The target was thioredoxin from Rudanella.

Target sequence: MHPGNSEIQPIRVPAKSTVLLIFMPPDRTDWQRSHLTDWAEAIKQRSAGALRVLKVEQANHPEVVQSFDIRQFPTLVLVQQGTERWRQEGPPNEITMALLDRQLTQ

Starting antibody Fv, numbered sequentially along each chain: VH: EVQLVQSGAEVKKPGESLRISCKGSGYSFTDYYISWVRQMPGKGLEWMGRIFLADSGTNYSPSFQGHVTLSADKSISTAYLQWSSLKASDTAIYYCARNVLRSLIDFGSWGQGTLVTVSS VL: DIQMTQSPSSLSASVGDRVTITCRASQSISFLLNWYQQKPGKAPKLLIYAASFLQSGVPSRFSGRLSGTDFTLTISSLQPEDFATYYCQQGYTVSRTFGQGTKVEIK

Backbone model:
């Protein structure tokens, strides 16, 4: 078995399918990219596996970027049962985790 | 709930024209694609193309470009698949399927299919 | 176009069996792979989207995985209603493509 580039594994599945999409800045040298990667790891650990996080690159996922009408990078999008429930344009800030926690407990 | 209701089965002769329809209900949403998918007898699924209902923008599979026309009437949430001159090889079941924007789901809703029979 | 190659083309199995169907993409499609079930005379039904996410109302015995350009659909314990044809489909490009299908038959 060879895990792929998306690392999607059935480990612990919440009652509803939930994923956070992080639309990454397209410039590979953008300092926000490492911050977003660290933040993504922190939110995954905080959720104890209840939240899956996918980083989305415009170069690799142009149809997804277009479908979600992404006009600013980064953008965070919470998807439940395949459909967008919440978004935040711009990088995560100190209240972002509290906002996500509220969405996840609804 | 979303429903896609297709027009009824058709029996045609080669050379005749035909337009079949796919009407959406359960959402008043106009920001979605309708794709058309062909299934020839005993064969698999083939994507033919799609139309965006809001502006009637289309994309065709290379295999179907120039052979069919996709159109829509967004005022009644209906997409159309049209042939100007049917061939016997057009005998198949034609499905419509819906993609909504802001979703990871590609074809979450399907019409019931329209059987088109083209024979001499 | 991106070619989607399913294997096997058909298989025979008994109720209770574990069944695995493989789909290989001719190039990277990231996680943009869907699985459908089709029974005779019926429209396809979405089972799994984005490689591994279960569609609402689909039994948990269905699961999906990816490794590079290889995708698998697994049915952990086959039920009588699972005898059908299964299709993978890539959603990576505008021009969608389906695998040729895998027919699961009663042994």
């Amino acid at each position: 078995m060879h895990p792929g580039n998306s690392e999607i594994q059935p480990i612990r599945v919440p009652a509803k399918s939930t994923v956070l999409l992080i639309f990454m800045p397209p410039d590979r040298t953008d300092w926000q990219r490492s911050h977003l990667t660290d933040w993504a790891e922190a939110i995954k650990q905080r959720s104890a596996g209840a939240l899956r996080v996918l980083k989305v690159e415009q170069a690799n996922h142009p149809e997804v970027v277009q479908s979600f009408d992404i006009r600013q990078f980064p953008t965070l999008v919470l998807v439940q049962q395949g459909t967008e429930r919440w978004r935040q344009e711009g990088p995560p800030n100190e209240i972002t985790m509290a906002l996500l926690d509220r969405q996840l407990t609804q | 709930e979303v429903q896609l209701v297709q027009s009824g089965a058709e029996v045609k002769k080669p050379g005749e024209s035909l337009r079949i329809s796919c009407k959406g209900s359960g959402y008043s949403f106009t920001d979605y694609y309708i794709s058309w998918v062909r299934q020839m007898p005993g064969k698999g699924l083939e994507w033919m193309g799609r139309i965006f209902l809001a502006d009637s923008g289309t994309n065709y599979s290379p295999s179907f470009q120039g052979h069919v026309t996709l159109s829509a009437d967004k005022s009644i949430s209906t997409a159309y698949l049209q042939w100007s001159s049917l061939k016997a090889s057009d005998t198949a079941i034609y499905y419509c399927a819906r993609n909504v924007l802001r979703s990871l789901i590609d074809f979450g809703s399907w019409g019931q299919g329209t059987l088109v029979t083209v024979s001499s | 176009d991106i070619q989607m190659t399913q294997s096997p083309s058909s298989l025979s199995a008994s109720v209770g069996d574990r069944v695995t169907i493989t789909c290989r993409a001719s190039q990277s499609i990231s996680f943009l792979l869907n699985w459908y079930q089709q029974k005779p005379g019926k429209a396809p039904k979405l089972l799994i989207y984005a490689a591994s996410f279960l569609q609402s109302g689909v039994p948990s015995r269905f699961s999906g995985r990816l490794s590079g350009t290889d995708f698998t659909l697994t049915i952990s314990s086959l039920q009588p209603e699972d005898f059908a044809t299964y299709y993978c489909q890539q959603g990576y490009t505008v021009s969608r493509t389906f695998g040729q299908g895998t027919k699961v038959e009663i042994k």

All structures and changes in binding described here were computed, not measured.

Heavy-chain L104A made predicted affinity fall sharply. In the starting design, this CDR-H3 leucine lay against target L21, F68 and V79 and shared a backbone hydrogen bond with target G82. The mutant could not be placed reliably on the target, probably because alanine was too small to cover that hydrophobic patch. The starting design remained the current lead.

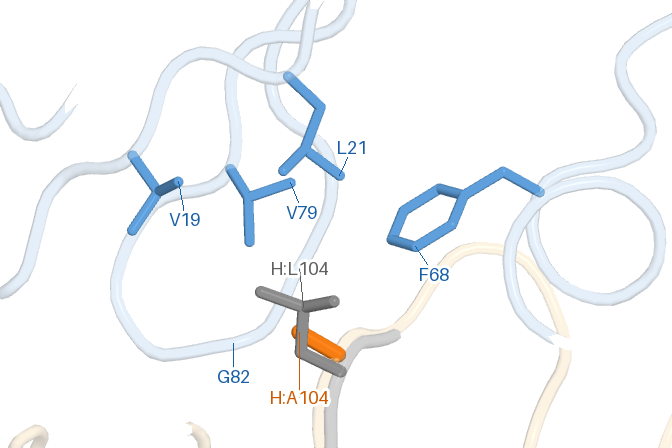
Heavy-chain L104A, with the old side chain in gray, the new one in orange, and target L21, F68, V79 and G82 in blue. In every panel, a dashed line is a polar contact in that particular model; only those that persist from model to model count as bonds in the text.

Heavy-chain R102K with light-chain F31Y/S52W/F53W also brought a large fall in predicted affinity. The arginine had formed salt bridges with target D69 and E84, while the light-chain residues had met target V19, R52, L54 and H61. Shortening the cation or crowding CDR-L2 with tryptophans might have hurt, but no dependable model emerged to show which.

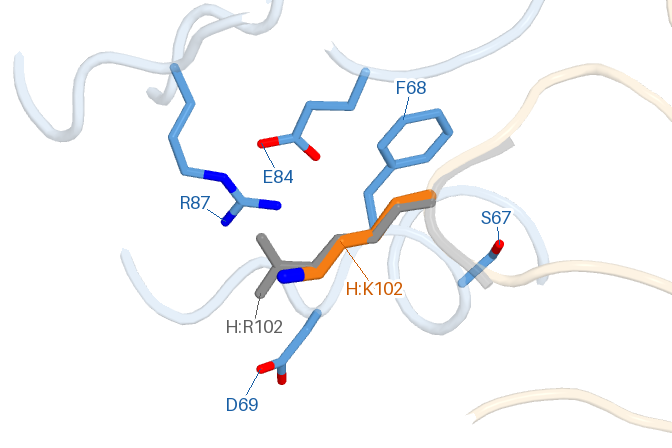
Heavy-chain R102K beside target S67, F68, D69, E84 and R87.

With light-chain V94A, predicted affinity rose. The CDR-L3 valine had only grazed target E63, whereas the alanine hydrogen-bonded to it through its backbone. The smaller side chain may have let the loop approach the glutamate more closely. This mutant became the current lead.

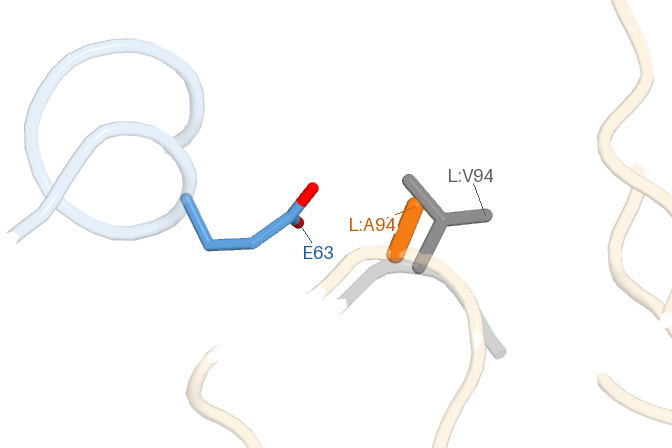
Light-chain V94A next to target E63.

Predicted affinity fell steeply for heavy-chain R50A/S103A with light-chain F53Y/G91N, and the binding mode became uncertain. The alanines removed side chains that had made a salt bridge with target E63 and a hydrogen bond to the backbone of target G82. Light-chain F53 had rested on target S17, V19 and R52, and light-chain G91 had scarcely reached target E63. The deleted polar groups offered a plausible explanation, although no substitution was isolated.

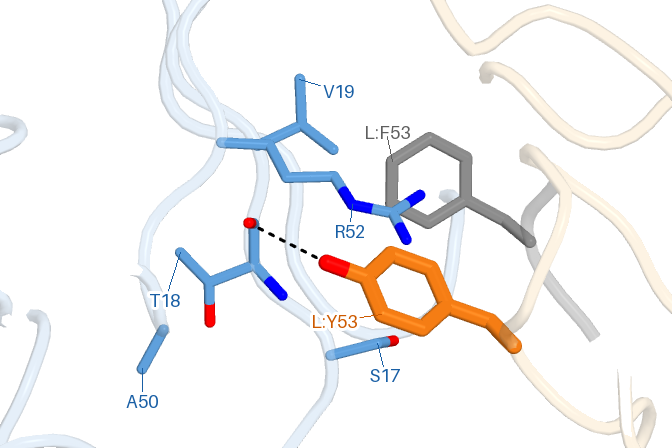
Light-chain F53Y among target S17, V19 and R52.

Heavy-chain V100E/L101K with light-chain S52D/Y92N raised predicted affinity. Heavy-chain K101 lay against target S67, which the leucine had only brushed, and added a salt bridge with target D69. Heavy-chain E100 stayed peripheral. Light-chain D52 turned a hydrogen bond with target R52 into a salt bridge. Light-chain N92 gave up the tyrosine's packing against target N60, kept the hydrogen bond to its backbone and added one to target H61.

Nearby, light-chain L32 and R96 gained packing against target H61 and E63, respectively, while backbone hydrogen bonds from heavy-chain R102 to the target S67 side chain and from light-chain A94 to target E63 disappeared. Better charge pairing probably contributed, but the gain belonged to the whole set, which was carried forward in the current lead.

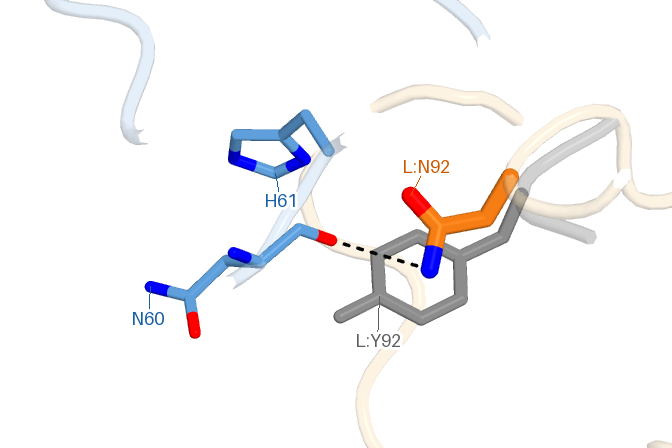
Light-chain Y92N beside target N60 and H61.

For heavy-chain I105M with light-chain Y49L/D52N/S56T, predicted affinity fell far below that of the current lead. Heavy-chain I105 and the light-chain framework residue Y49 had both touched target G82, the tyrosine also hydrogen-bonding to its backbone. Neither replacement held a stable contact. Light-chain N52 reduced the salt bridge with target R52 to a hydrogen bond, and light-chain position 56 stayed unengaged. The Fv shifted, gaining heavy-chain contacts with target E63 and Q66 but losing others, including heavy-chain L104 against target F68.

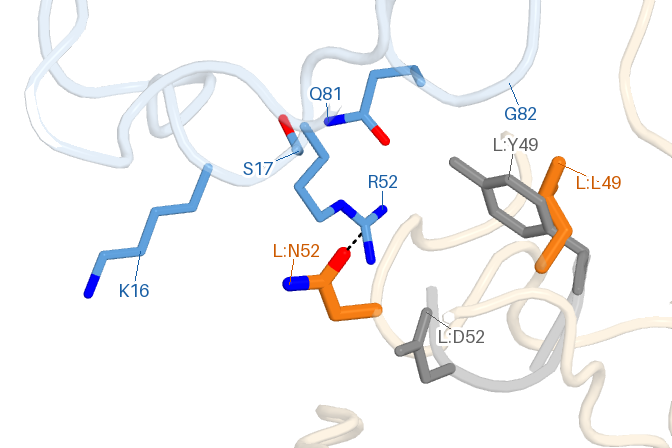
Light-chain Y49L/D52N with target S17, R52, Q81 and G82.

Heavy-chain I105V left predicted affinity essentially unchanged. Valine sat against target G82 as isoleucine had, suggesting that the extra methyl group added little. The current lead kept isoleucine.

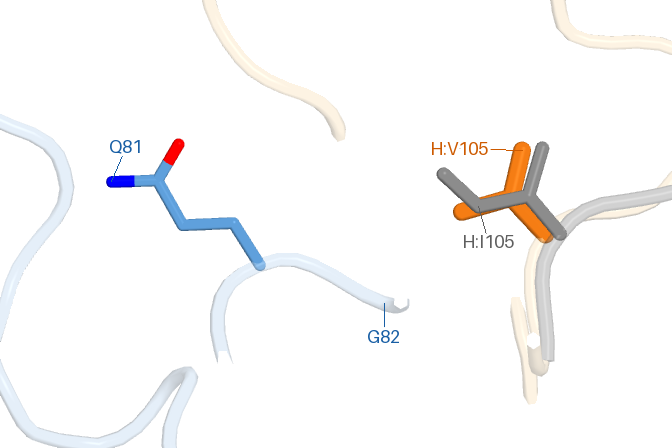
Heavy-chain I105V near target Q81 and G82.

Predicted affinity held about level with light-chain F53L, which was not adopted. Leucine only skimmed target S17, V19 and R52, where the ring had packed, and light-chain L32 lost contact with target H61. Heavy-chain L104 picked up target V19, perhaps offsetting those losses.

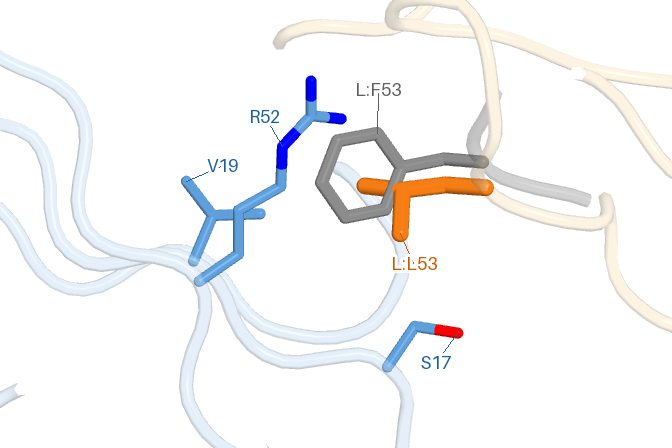
Light-chain F53L facing target S17, V19 and R52.

Light-chain F53N likewise made little difference to predicted affinity. Asparagine traded the ring's packing for a hydrogen bond to target S17, and the backbone of light-chain A50 gained one to target R52. Heavy-chain L104 exchanged target L21 for V19, and light-chain L32 again lost target H61. An aromatic ring thus seemed dispensable here, though the current lead retained it.

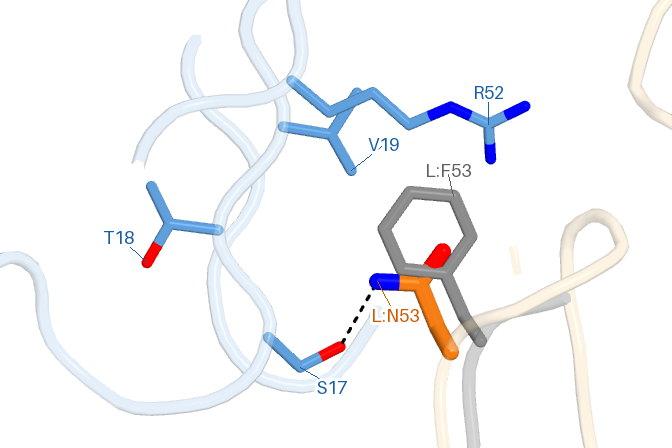
Light-chain F53N with target S17, T18, V19 and R52.

A large fall in predicted affinity followed heavy-chain R50K with light-chain S30V/L32Y/R96L. Both arginines had formed salt bridges with target E63. Light-chain S30 had hydrogen-bonded to target H61, and light-chain L32 had nestled against target H61 and V64. Weaker charge pairing and extra bulk could both have mattered, but the mutant gave no trustworthy complex.

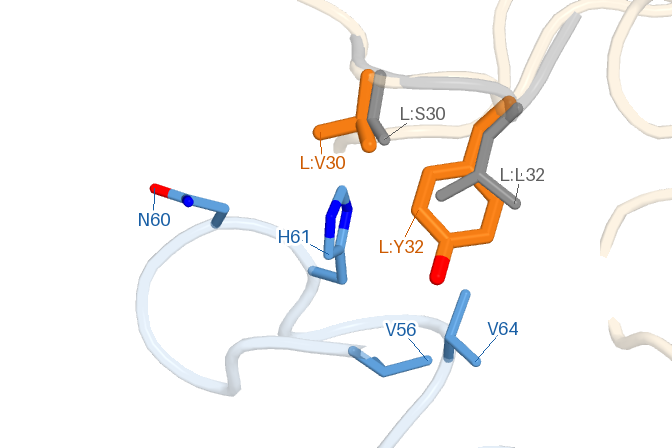
Light-chain S30V/L32Y laid onto the current lead's pose, with target V56, N60, H61 and V64.

Heavy-chain L104N with light-chain L32K/D52E/F53L sent predicted affinity sharply down and left the Fv without a well-defined placement. Polar side chains replaced the leucines that had covered target L21, F68 and V79 and target H61 and V64, probably at the cost of hydrophobic burial. F53L had been tolerated alone, while the effect of lengthening the acid paired with target R52 remained unknown.

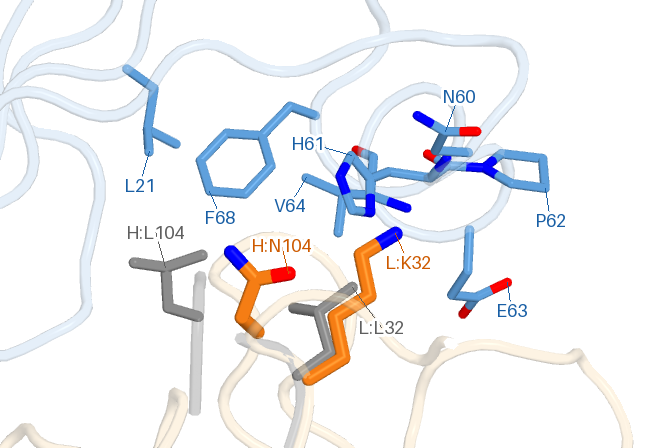
Heavy-chain L104N and light-chain L32K overlaid on the current lead's pose, near target L21, H61, V64 and F68.

With light-chain F31T, predicted affinity stayed about the same. The CDR-L1 phenylalanine had leaned on target L54, whereas threonine made only glancing contact with target R52 and L54. Heavy-chain L104 swapped target L21 for V19, and light-chain L32 lost target H61. This ring also appeared nonessential, but the substitution was not kept.

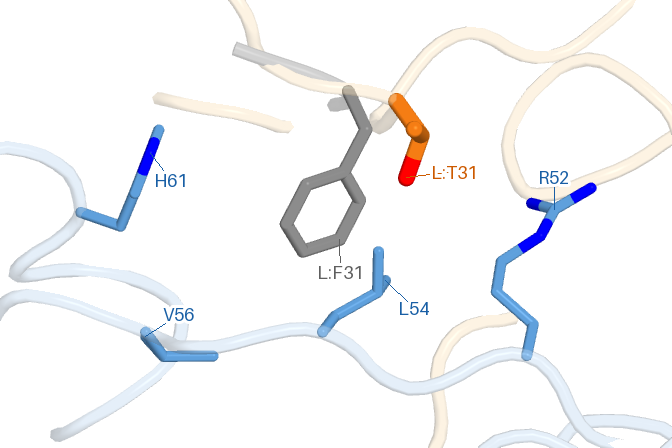
Light-chain F31T beside target R52, L54, V56 and H61.

The mutant combining heavy-chain Y33R/S103M/L104I with light-chain D52R showed a steep fall in predicted affinity and no reliable bound structure. Heavy-chain Y33 had hardly reached target Q66. Methionine removed the hydroxyl that had bonded to target G82, isoleucine changed the branching at the hydrophobic patch, and light-chain R52 put a positive charge where an acid had paired with target R52. Their effects could not be separated.

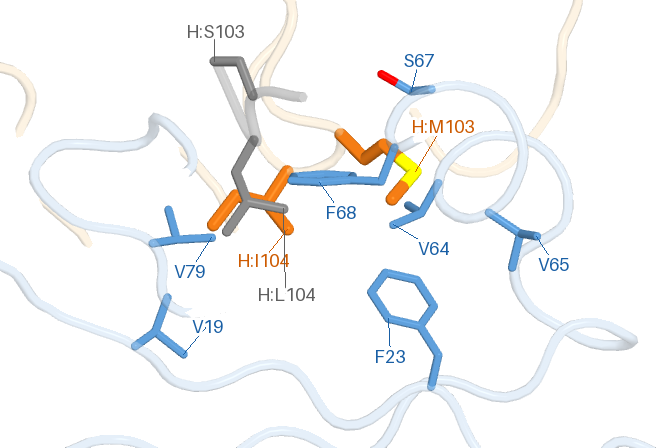
Heavy-chain S103M/L104I superimposed on the current lead's pose, with target V19, V64, F68 and V79.

Predicted affinity fell heavily with heavy-chain L104E and light-chain F31Y/N92S/A94R, and no convincing complex was modelled. A carboxylate would be costly to bury where leucine had met target L21, F68 and V79. The light-chain substitutions could also have contributed, as they altered residues that had contacted target L54, N60 and H61 or lain at the edge of target E63.

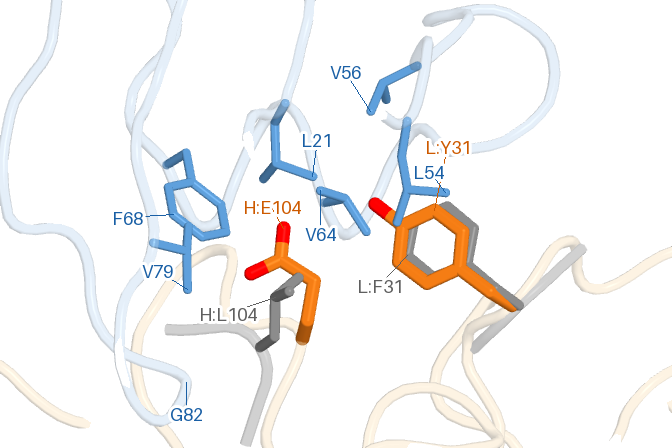
Heavy-chain L104E and light-chain F31Y placed on the current lead's pose, with target L21, L54, F68 and V79.

Heavy-chain K101I with light-chain D52N/N92F/T93S lowered predicted affinity greatly. Isoleucine lost the salt bridge with target D69 and most contact with target S67, and light-chain N52 kept only a hydrogen bond to target R52. Light-chain F92 rested against target N60 without the hydrogen bonds to N60 and H61, while light-chain position 93 stayed marginal. Heavy-chain L104 and light-chain L32 also lost target L21 and H61, respectively. The result suggested that these polar contacts mattered as a group.

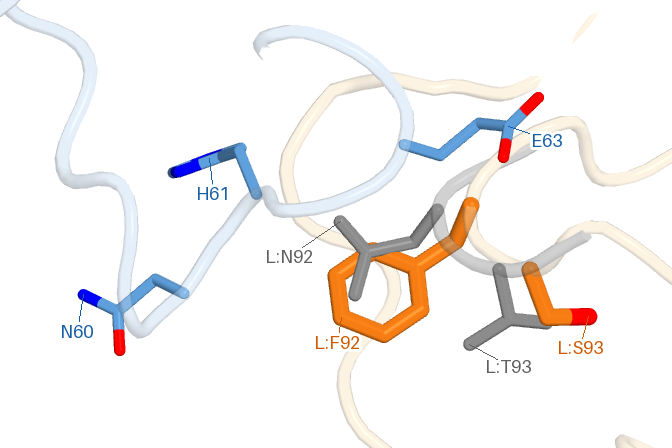
Light-chain N92F/T93S near target N60, H61 and E63.

The best design overall carried heavy-chain V100E/L101K and light-chain S52D/Y92N/V94A. Its predicted affinity was far above that of the start, and its interface was modelled with confidence.

Final sequence: VH: EVQLVQSGAEVKKPGESLRISCKGSGYSFTDYYISWVRQMPGKGLEWMGRIFLADSGTNYSPSFQGHVTLSADKSISTAYLQWSSLKASDTAIYYCARNEKRSLIDFGSWGQGTLVTVSS VL: DIQMTQSPSSLSASVGDRVTITCRASQSISFLLNWYQQKPGKAPKLLIYAADFLQSGVPSRFSGRLSGTDFTLTISSLQPEDFATYYCQQGNTASRTFGQGTKVEIK

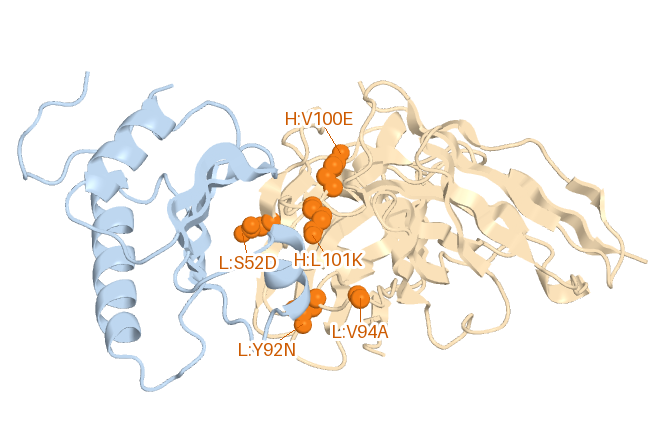
The whole final complex, with the target in pale blue, the binder in pale orange and side chains that differ from the start as orange spheres.

Against this target, the predictions favored a hydrophobic anchor surrounded by matched charges. The anchor was heavy-chain L104, set against target L21, F68 and V79. Every mutant that replaced it fared far worse, although only alanine was tested alone. The favored charges were heavy-chain R50 and light-chain R96 at target E63, heavy-chain K101 and R102 at target D69, the same R102 at target E84, and light-chain D52 at target R52. Hydrogen-bonding side chains completed the site, with heavy-chain S103 and light-chain Y49 at target G82, and light-chain S30 and N92 around target N60 and H61, beside the nonpolar light-chain L32. Support for these surrounding positions came from combined substitutions.

The predictions also favored a small residue, alanine, at light-chain position 94, and tolerated valine at heavy-chain 105, threonine at light-chain 31, and leucine or asparagine at light-chain 53. They disfavored shrinking the anchor, as well as combinations that made it polar, removed or reversed the paired charges, or gave up the contacts with target G82.